User: The target is Mobile element protein.
Target sequence: MNKTWEKVFEYASSPLEGTMSRKLREGVSIQINEGKIYKKAVLFLGEEFVRITEEEEGQKINTYYDWTSIGSIRTYSKTK
Starting antibody Fv: VH: EVQLVQSGAEVKKPGASVKVSCKASGYTFTKDYAYWVRQAPGQGLEWIGEIELEGGLTNFNEKFKSRATLTVDTSTSTAYLELSSLRSEDTAVYYCARGKGYAYWGQGTLVTVSS VL: DIQMTQSPSSLSASVGDRVTITCKASQNIEIYVAWFQQKPGKAPKGLIRSASTLMSGVPSRFSGSGSGTDFTLTISSLQPEDFATYYCQQLYFGPSTFGQGTKVEIK

In silico complex, binder last:
């Protein structure tokens, strides 16, 4: 399960310049536990959790998901 | 101009701990990481881990996770690596690095572990 | 973990030679490789990031290429100051990893 979610995030994101943080790929969105759909976000893949960082009108929004609390991840990718 | 200055060489016995400091100058508070890399005598480079300077979140090479602690003091622009339960195989030069593509490196800190 | 395998492990070359060092990743890492030069007794120095982007202050005789799994560092005309060990590093997915190094000796 831990390695499965890491592989999903590796698929859905790419490295943020010079760091091991990741940015969602252009045209890719993710939805965790049928919750919010994230379209533009920076990911930190920690040992115990993933942090999803969004920027909205000059504010930074951090959402933390414990790995054990993730039941599903849906990815949306543009295919056309 | 960015400079990273590390603490001086250390000699330790097996089982001890060491704490290496890395002070940055010419760098203001930013959304950046500090990286730690070591090199045993005559050997290649080995990644230890990284710390996000703003939030203090860390990632480690699994090899070091149980023995390594990374911290940062933003008021002094100093990053720290602490490695515990030292063994002779931990004898190495320890480097800190920062910047895109690891643009800036400290001078290295030799840690010698001998009985 | 993503393994980075460099070749050759060492080489000897003359001033003016074209030198090519390769690095192979154990999986697709797109372009997320960096190259470093290390002289004896000194810290590593960044040469290339993102496979082909030359770092600031690095002579134009250094170049990088590749994507996916196969990457190359080229020194177009070897100079006496290029005697060093060269490392590749993947910055694609944690933990970050280095190649084992390539020692370049100048006759």
């Amino acid at each position: 399960m831990n390695k499965t979610w890491e592989k999903v995030f590796e698929y859905a994101s790419s490295p943020l310049e010079g760091t091991m943080s990741r940015k969602l790929r252009e045209g890719v969105s993710i939805q965790i536990n049928e919750g919010k759909i994230y379209k533009k976000a920076v990911l930190f893949l920690g040992e115990e959790f993933v942090r999803i960082t969004e920027e909205e009108e000059g504010q930074k929004i951090n959402t933390y998901y414990d790995w054990t609390s993730i039941g599903s991840i849906r990815t949306y990718s543009k295919t056309k | 101009e960015v400079q990273l200055v590390q603490s001086g060489a250390e000699v330790k016995k097996p089982g001890a701990s060491v704490k290496v400091s890395c002070k940055a100058s010419g760098y203001t508070f930013t959304k950046d990481y500090a990286y730690w890399v070591r090199q045993a005598p005559g050997q290649g480079l080995e990644w230890i881990g990284e710390i996000e300077l703003e939030g203090g979140l860390t990632n480690f090479n699994e090899k070091f996770k149980s023995r390594a602690t990374l911290t940062v003091d933003t008021s002094t622009s100093t990053a720290y690596l602490e490695l515990s339960s030292l063994r002779s195989e931990d004898t190495a030069v320890y480097y800190c690095a920062r910047g895109k593509g690891y643009a800036y490196w400290g001078q290295g800190t030799l840690v010698t572990v001998s009985s | 973990d993503i393994q980075m395998t460099q070749s050759p492990s060492s080489l000897s070359a003359s001033v003016g030679d074209r030198v090519t060092i390769t690095c192979k990743a154990s999986q697709n890492i797109e372009i997320y490789v960096a190259w470093f030069q290390q002289k004896p007794g000194k810290a590593p120095k960044g040469l290339i990031r993102s496979a082909s982007t030359l770092m600031s202050g690095v002579p134009s005789r250094f170049s990088g290429s590749g994507s996916g799994t196969d990457f190359t560092l080229t020194i177009s005309s070897l100079q006496p100051e290029d005697f060093a060990t060269y490392y590749c590093q993947q910055l694609y997915f944690g933990p970050s990893t280095f190649g084992q190094g390539t020692k370049v000796e100048i006759k």

Reply: Every structure and every effect on binding here is a computed prediction, not a measurement.

User: Numbering each chain sequentially, the first trial changes VH E to P at position 50 and E to A at 52, plus VL Q to V at 27 and R to P at 49. What happens?

Reply: Predicted affinity falls sharply. In the starting design, VH E50 rests against target M20, VL Q27 hydrogen-bonds to target E10, and VH E52 and VL R49 form salt bridges with target R51 and E17, respectively. The variant cannot be placed reliably on the target. Lost charge pairs and backbone strain from proline are both plausible causes.

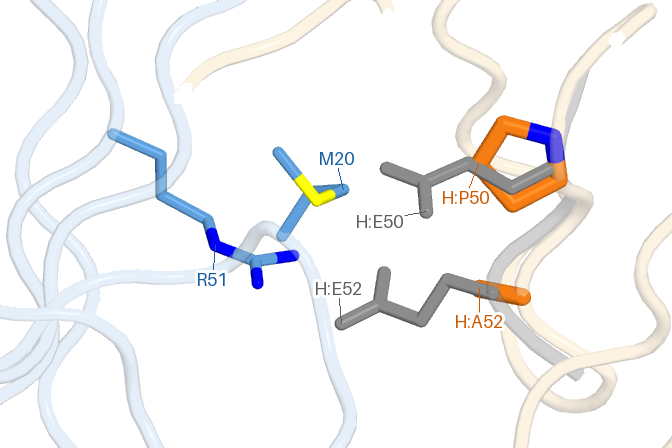
VH E to P at position 50 and E to A at 52 are overlaid on the earlier pose, with old side chains gray, new ones orange, and target M20 and R51 blue. The close-ups each come from a single predicted structure, whose polar contacts are dashed; the description keeps to bonds found in a majority of the models.

User: What about VL G to A at position 94?

Reply: Predicted affinity falls. This CDR-L3 glycine only grazes target M20, while alanine sits against target T19. The contacts alone don't explain the loss.

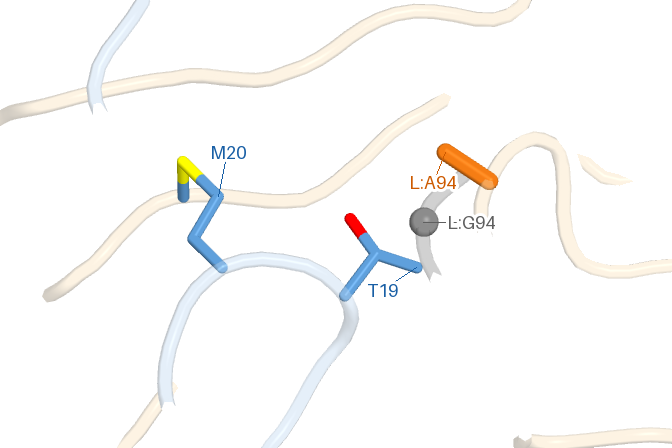
VL G to A at position 94 is shown with target T19 and M20.

User: And VL F to W at position 93?

Reply: Predicted affinity rises, making this the current lead. Both CDR-L3 rings lie against the target's helical E6 and E10, along with its R22 and L45. The larger indole probably covers that same patch more fully.

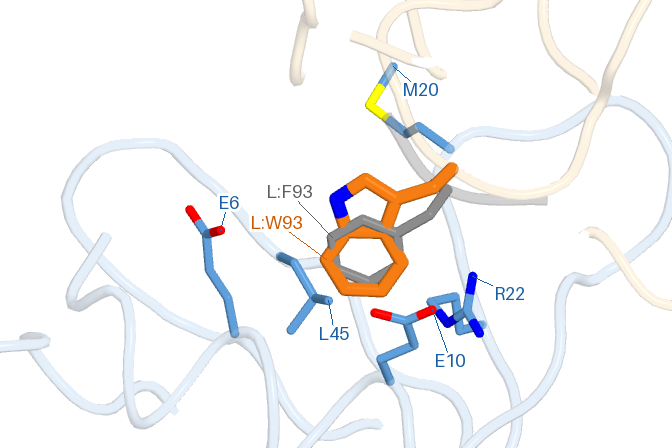
VL F to W at position 93 appears with target E6, E10, R22 and L45.

User: How does VL L to N at position 91 fare?

Reply: Predicted affinity falls steeply. Either CDR-L3 residue touches target G18, but the pose shifts, and VH Y35 loses its packing and hydrogen bond with that glycine. Nonpolar leucine may seat this target loop in a way a polar amide cannot.

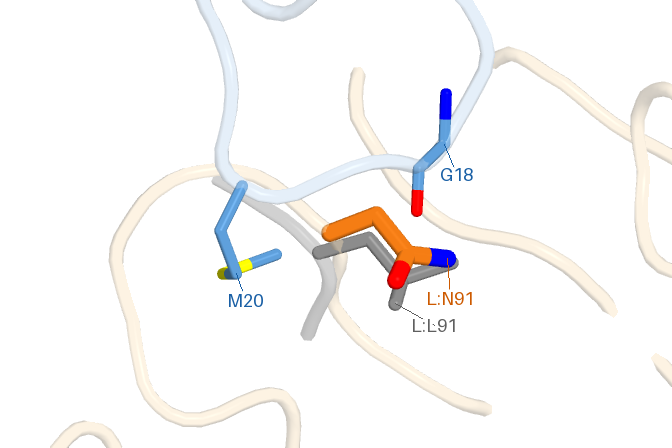
VL L to N at position 91 is drawn with target G18 and M20.

User: What comes of VH Y to W at position 35 with E to A at 50?

Reply: Predicted affinity is about unchanged, so neither is kept. In CDR-H1, VH W35 spreads across target G18, T19 and M20 but loses tyrosine's hydrogen bond to the G18 backbone. In CDR-H2, VH A50 still touches target M20 without glutamate's bond to its backbone. Broader packing may offset the lost bonds.

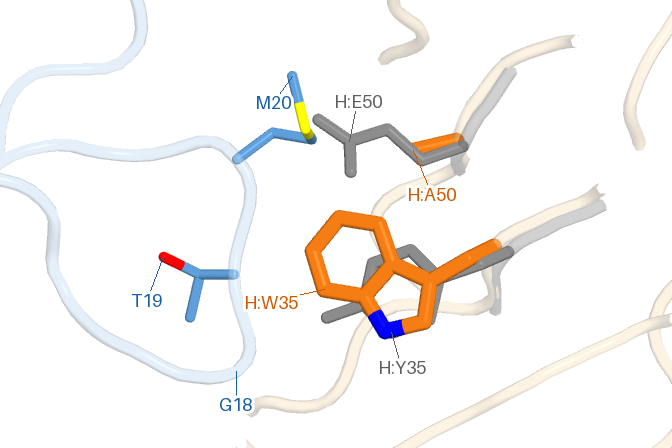
VH Y to W at position 35 and E to A at 50 appear with target G18, T19 and M20.

User: And VH F to D at position 29 with VL G to I at 94?

Reply: Predicted affinity rises, and both enter the current lead. VH position 29, in CDR-H1, has no lasting target contact either way. VL I94 reaches target M20, which glycine did not hold, and VH framework W47 joins it, although VL W93 leaves target L45. Enclosing the hydrophobic methionine is a likely benefit, but this trial doesn't separate the changes.

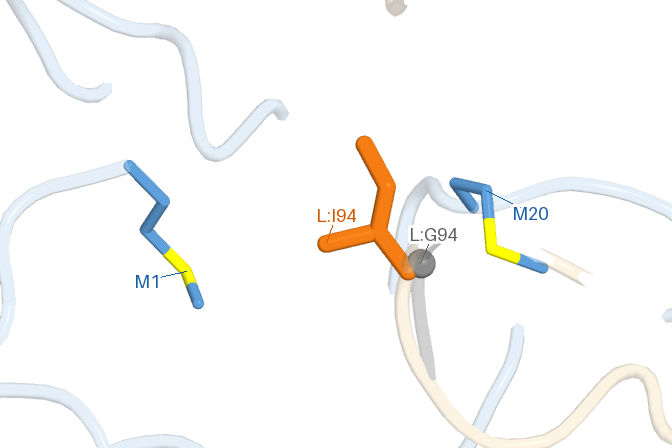
VL G to I at position 94 is shown with target M1 and M20.

User: What does VH G to D at position 55 do?

Reply: Predicted affinity holds roughly level, and the current lead stands. Where glycine made no consistent contact, the CDR-H2 aspartate forms salt bridges with target R51 and K60. The cost of stripping water from these charges may cancel their attraction.

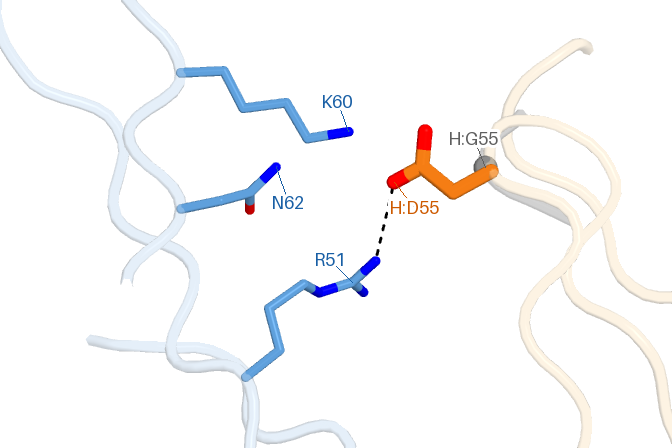
VH G to D at position 55 appears with target R51, K60 and N62.

User: Suppose VH takes D to Y at position 29 and A to M at 34, and VL takes E to D at 30 and I to A at 94?

Reply: Predicted affinity falls. Neither VH position engages the target before or after, and VL D30 preserves the salt bridge to target R25. VL A94 touches target T19 instead of M20, the pose moves, and VH Y33 loses its hydrogen bond to target S21. Alanine is a reasonable suspect, given its earlier result alone.

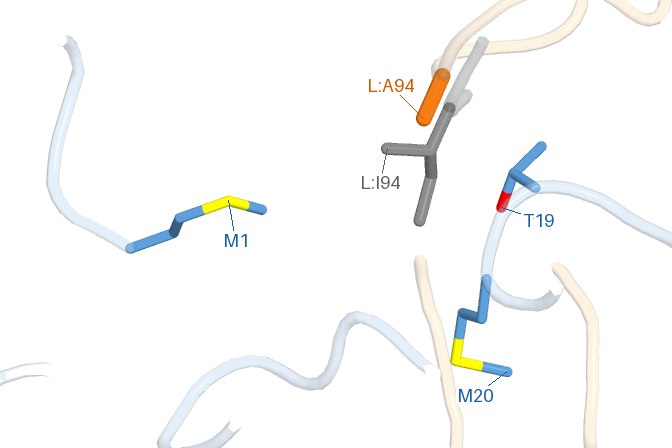
VL I to A at position 94 is drawn with target M1, T19 and M20.

User: How about VH L to P at position 53, G to D at 55, T to S at 58 and Y to W at 102?

Reply: Predicted affinity rises, and the current lead takes all four. In CDR-H3, VH W102 hydrogen-bonds to the backbone of target G18, which tyrosine only brushed. VH D55 pairs with target R51, VH position 58 still skims target F44, and VH position 53 stays out of contact. Nearby, VH N59 gains a hydrogen bond to the backbone of target L45. Since the aspartate alone was neutral, the tryptophan or a reshaped CDR-H2 may matter, though neither is isolated.

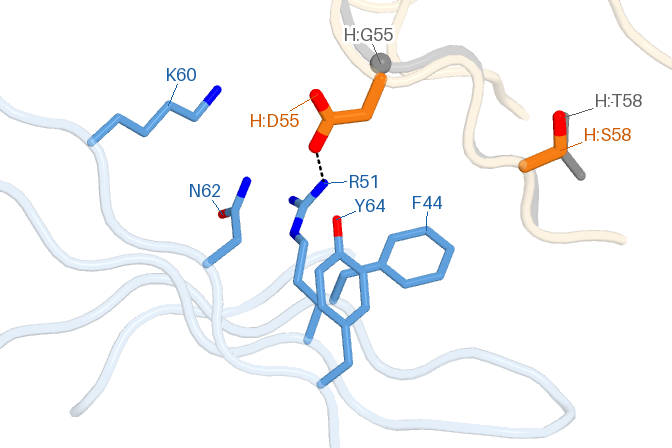
VH G to D at position 55 and T to S at 58 appear with target F44, R51 and K60.

User: What follows from VL Y to M at position 32?

Reply: Predicted affinity falls. Both CDR-L1 residues contact target P15, but a flat aromatic face probably suits the proline ring better than a flexible chain does.

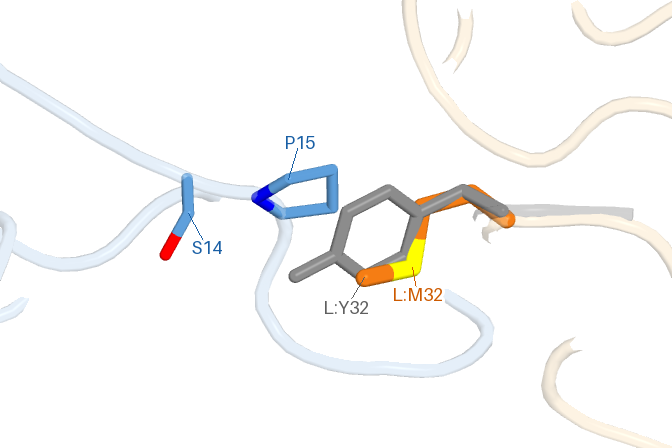
VL Y to M at position 32 is shown with target S14 and P15.

User: And VL I to L at position 94?

Reply: Predicted affinity hardly moves, so isoleucine stays. Leucine also nestles against target M20, suggesting that hydrophobic reach matters more than where the side chain branches.

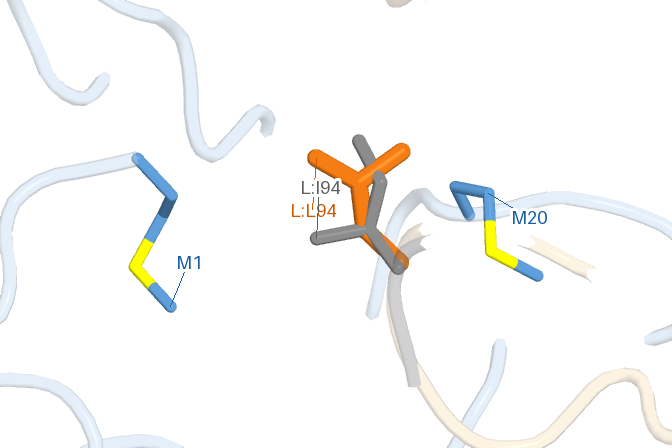
VL I to L at position 94 appears with target M1 and M20.

User: What about VH D to Y at position 55 and S to R at 58, with VL R to E at 49 and S to Y at 96?

Reply: There is a large fall in predicted affinity. VH Y55 gives up the salt bridge to target R51. The VL framework change at 49 breaks the one to target E17 and may repel that acid. VH R58 still only grazes target F44, and VL Y96, like serine, touches target M20. Lost charge pairing is a plausible cause, though VH Y35 also slips off target G18 and T19.

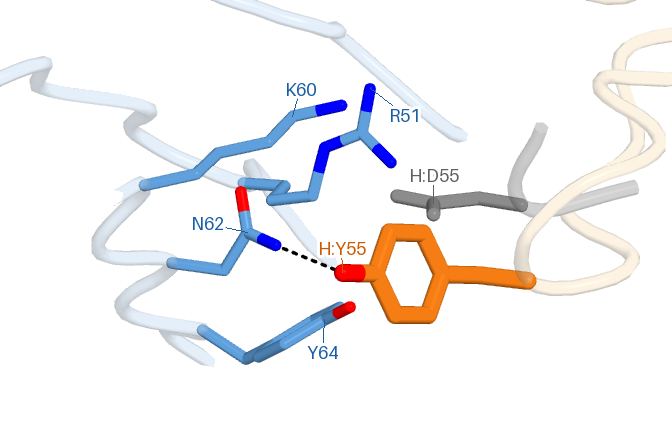
VH D to Y at position 55 is drawn with target R51, N62 and Y64.

User: How do VL L to R at position 91 and Y to H at 92 fare?

Reply: Predicted affinity falls. VL R91 keeps target G18 but loses M20. VL H92 retains tyrosine's hydrogen bonds to target E10 and R22, yet no longer lies against E10 and P15. VH Y35 also loses its bond to target G18. Thinner packing by CDR-L3 may be responsible.

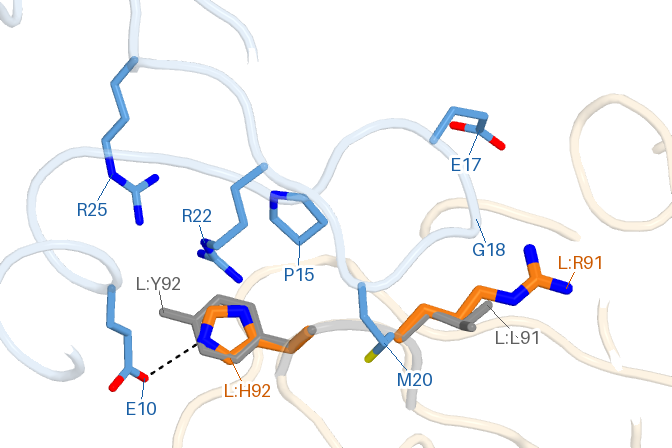
VL L to R at position 91 and Y to H at 92 appear with target E10, P15, G18, M20 and R22.

User: And VH Y to F at position 33 with VL Y to E at 92?

Reply: The pair brings a fall in predicted affinity. In CDR-H1, VH F33 still meets target T19 but lacks the hydroxyl that bonded to target S21. VL E92 gains a salt bridge with target R22 while losing hold of target E10, a like charge. Either change could account for the result.

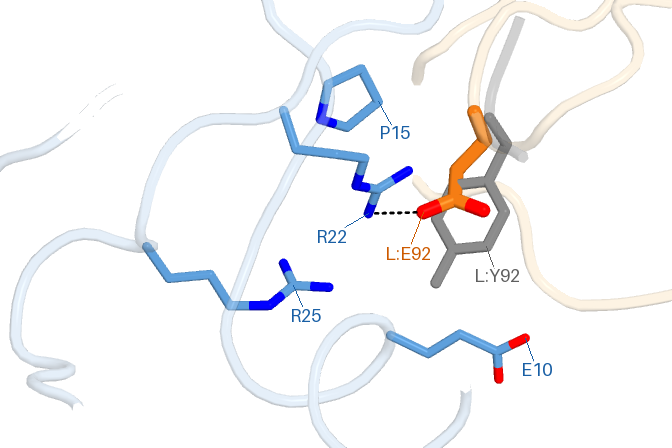
VL Y to E at position 92 is shown with target E10, P15 and R22.

User: What happens with VH D to T at position 55 and L to F at 57, plus VL L to F at 91 and S to Y at 96?

Reply: Predicted affinity falls. VH T55 loses the salt bridge to target R51, and VH F57 trades target R51 for Y64 while staying on F44 and F49. VL F91 moves from target G18 and M20 to P15 and E17, and VL Y96 leaves M20. VH Y33 and Y35 lose their hydrogen bonds to target S21 and G18, so the added rings may crowd that loop.

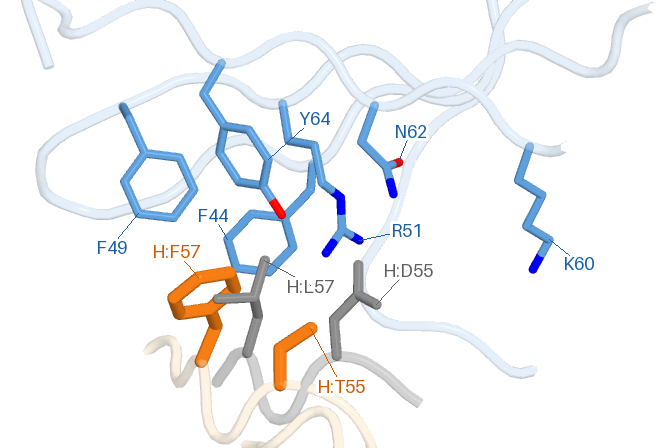
VH D to T at position 55 and L to F at 57 appear with target F44, F49, R51 and Y64.

User: Suppose VH takes D to G at position 55 and S to K at 58, and VL takes W to F at 93 and I to A at 94?

Reply: Predicted affinity falls a long way. VH G55 cannot form the salt bridge to target R51, and VH K58, like serine, merely skims target F44. VL F93 regains target L45 but misses M1 and F9, which tryptophan reaches in the current lead. VL A94 offers target M20 less surface. Earlier trials point toward the smaller CDR-L3 side chains as the likelier cause.

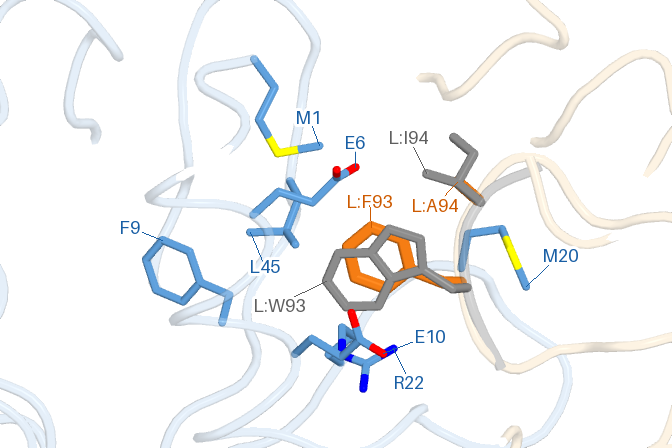
VL W to F at position 93 and I to A at 94 are drawn with target M1, F9, M20 and L45.

User: What about VH Y to A at position 33 with VL Y to D at 32?

Reply: Predicted affinity falls sharply. VH A33 touches target T19 and M20 and bonds backbone to backbone with target G18, but the bond to target S21 is gone. VL D32 still meets target P15, now with a small charged group. VH W47 also comes off target M20. Losing aromatic surface on both chains probably outweighs the new contacts.

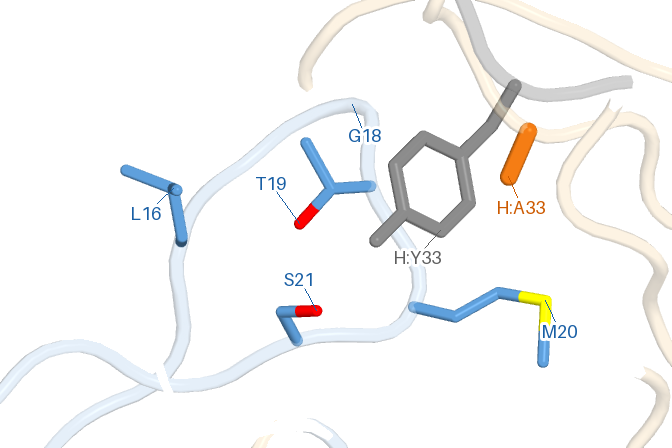
VH Y to A at position 33 appears with target G18, T19, M20 and S21.

User: Which design is best overall?

Reply: The lead from the ninth trial, with a confidently modelled interface and predicted affinity far above the start. It carries VH D29, P53, D55, S58 and W102, with VL W93 and I94.
Its sequence: VH: EVQLVQSGAEVKKPGASVKVSCKASGYTDTKDYAYWVRQAPGQGLEWIGEIEPEDGLSNFNEKFKSRATLTVDTSTSTAYLELSSLRSEDTAVYYCARGKGWAYWGQGTLVTVSS VL: DIQMTQSPSSLSASVGDRVTITCKASQNIEIYVAWFQQKPGKAPKGLIRSASTLMSGVPSRFSGSGSGTDFTLTISSLQPEDFATYYCQQLYWIPSTFGQGTKVEIK

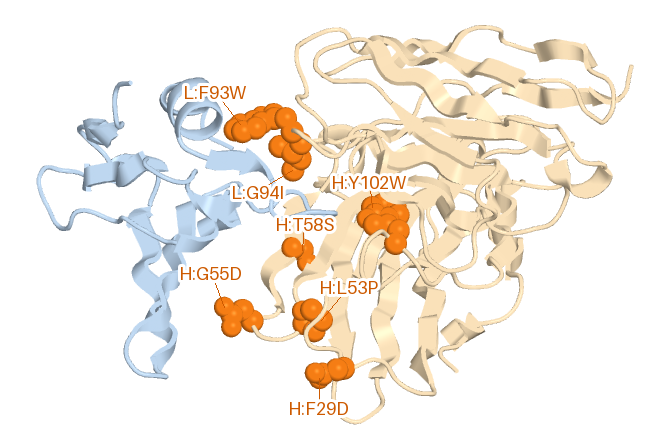
The whole final complex shows the target in pale blue, the binder in pale orange, and side chains that differ from the start as orange spheres.

User: What does this target want from a binder?

Reply: The predictions favor a close fit around the target's loop from G18 to S21. That means isoleucine or leucine at VL 94 and leucine at VL 91 against target M20, with aromatic hydrogen-bonding residues at VH 33, 35 and 102, though the VH evidence comes from combined changes. They also favor VL W93 on the target's helix, and VL Y32 and Y92 against target P15.

Around this core, the best design rests VH L57 on target F44 and F49, faces target R51 and K60 with CDR-H2 acids, and pairs VL R49 with target E17. Extra salt bridges alone need not raise predicted affinity. The predictions argue against alanine at VL 94, asparagine at VL 91 and methionine at VL 32, and against combinations that strip out interface aromatics or break several charge pairs.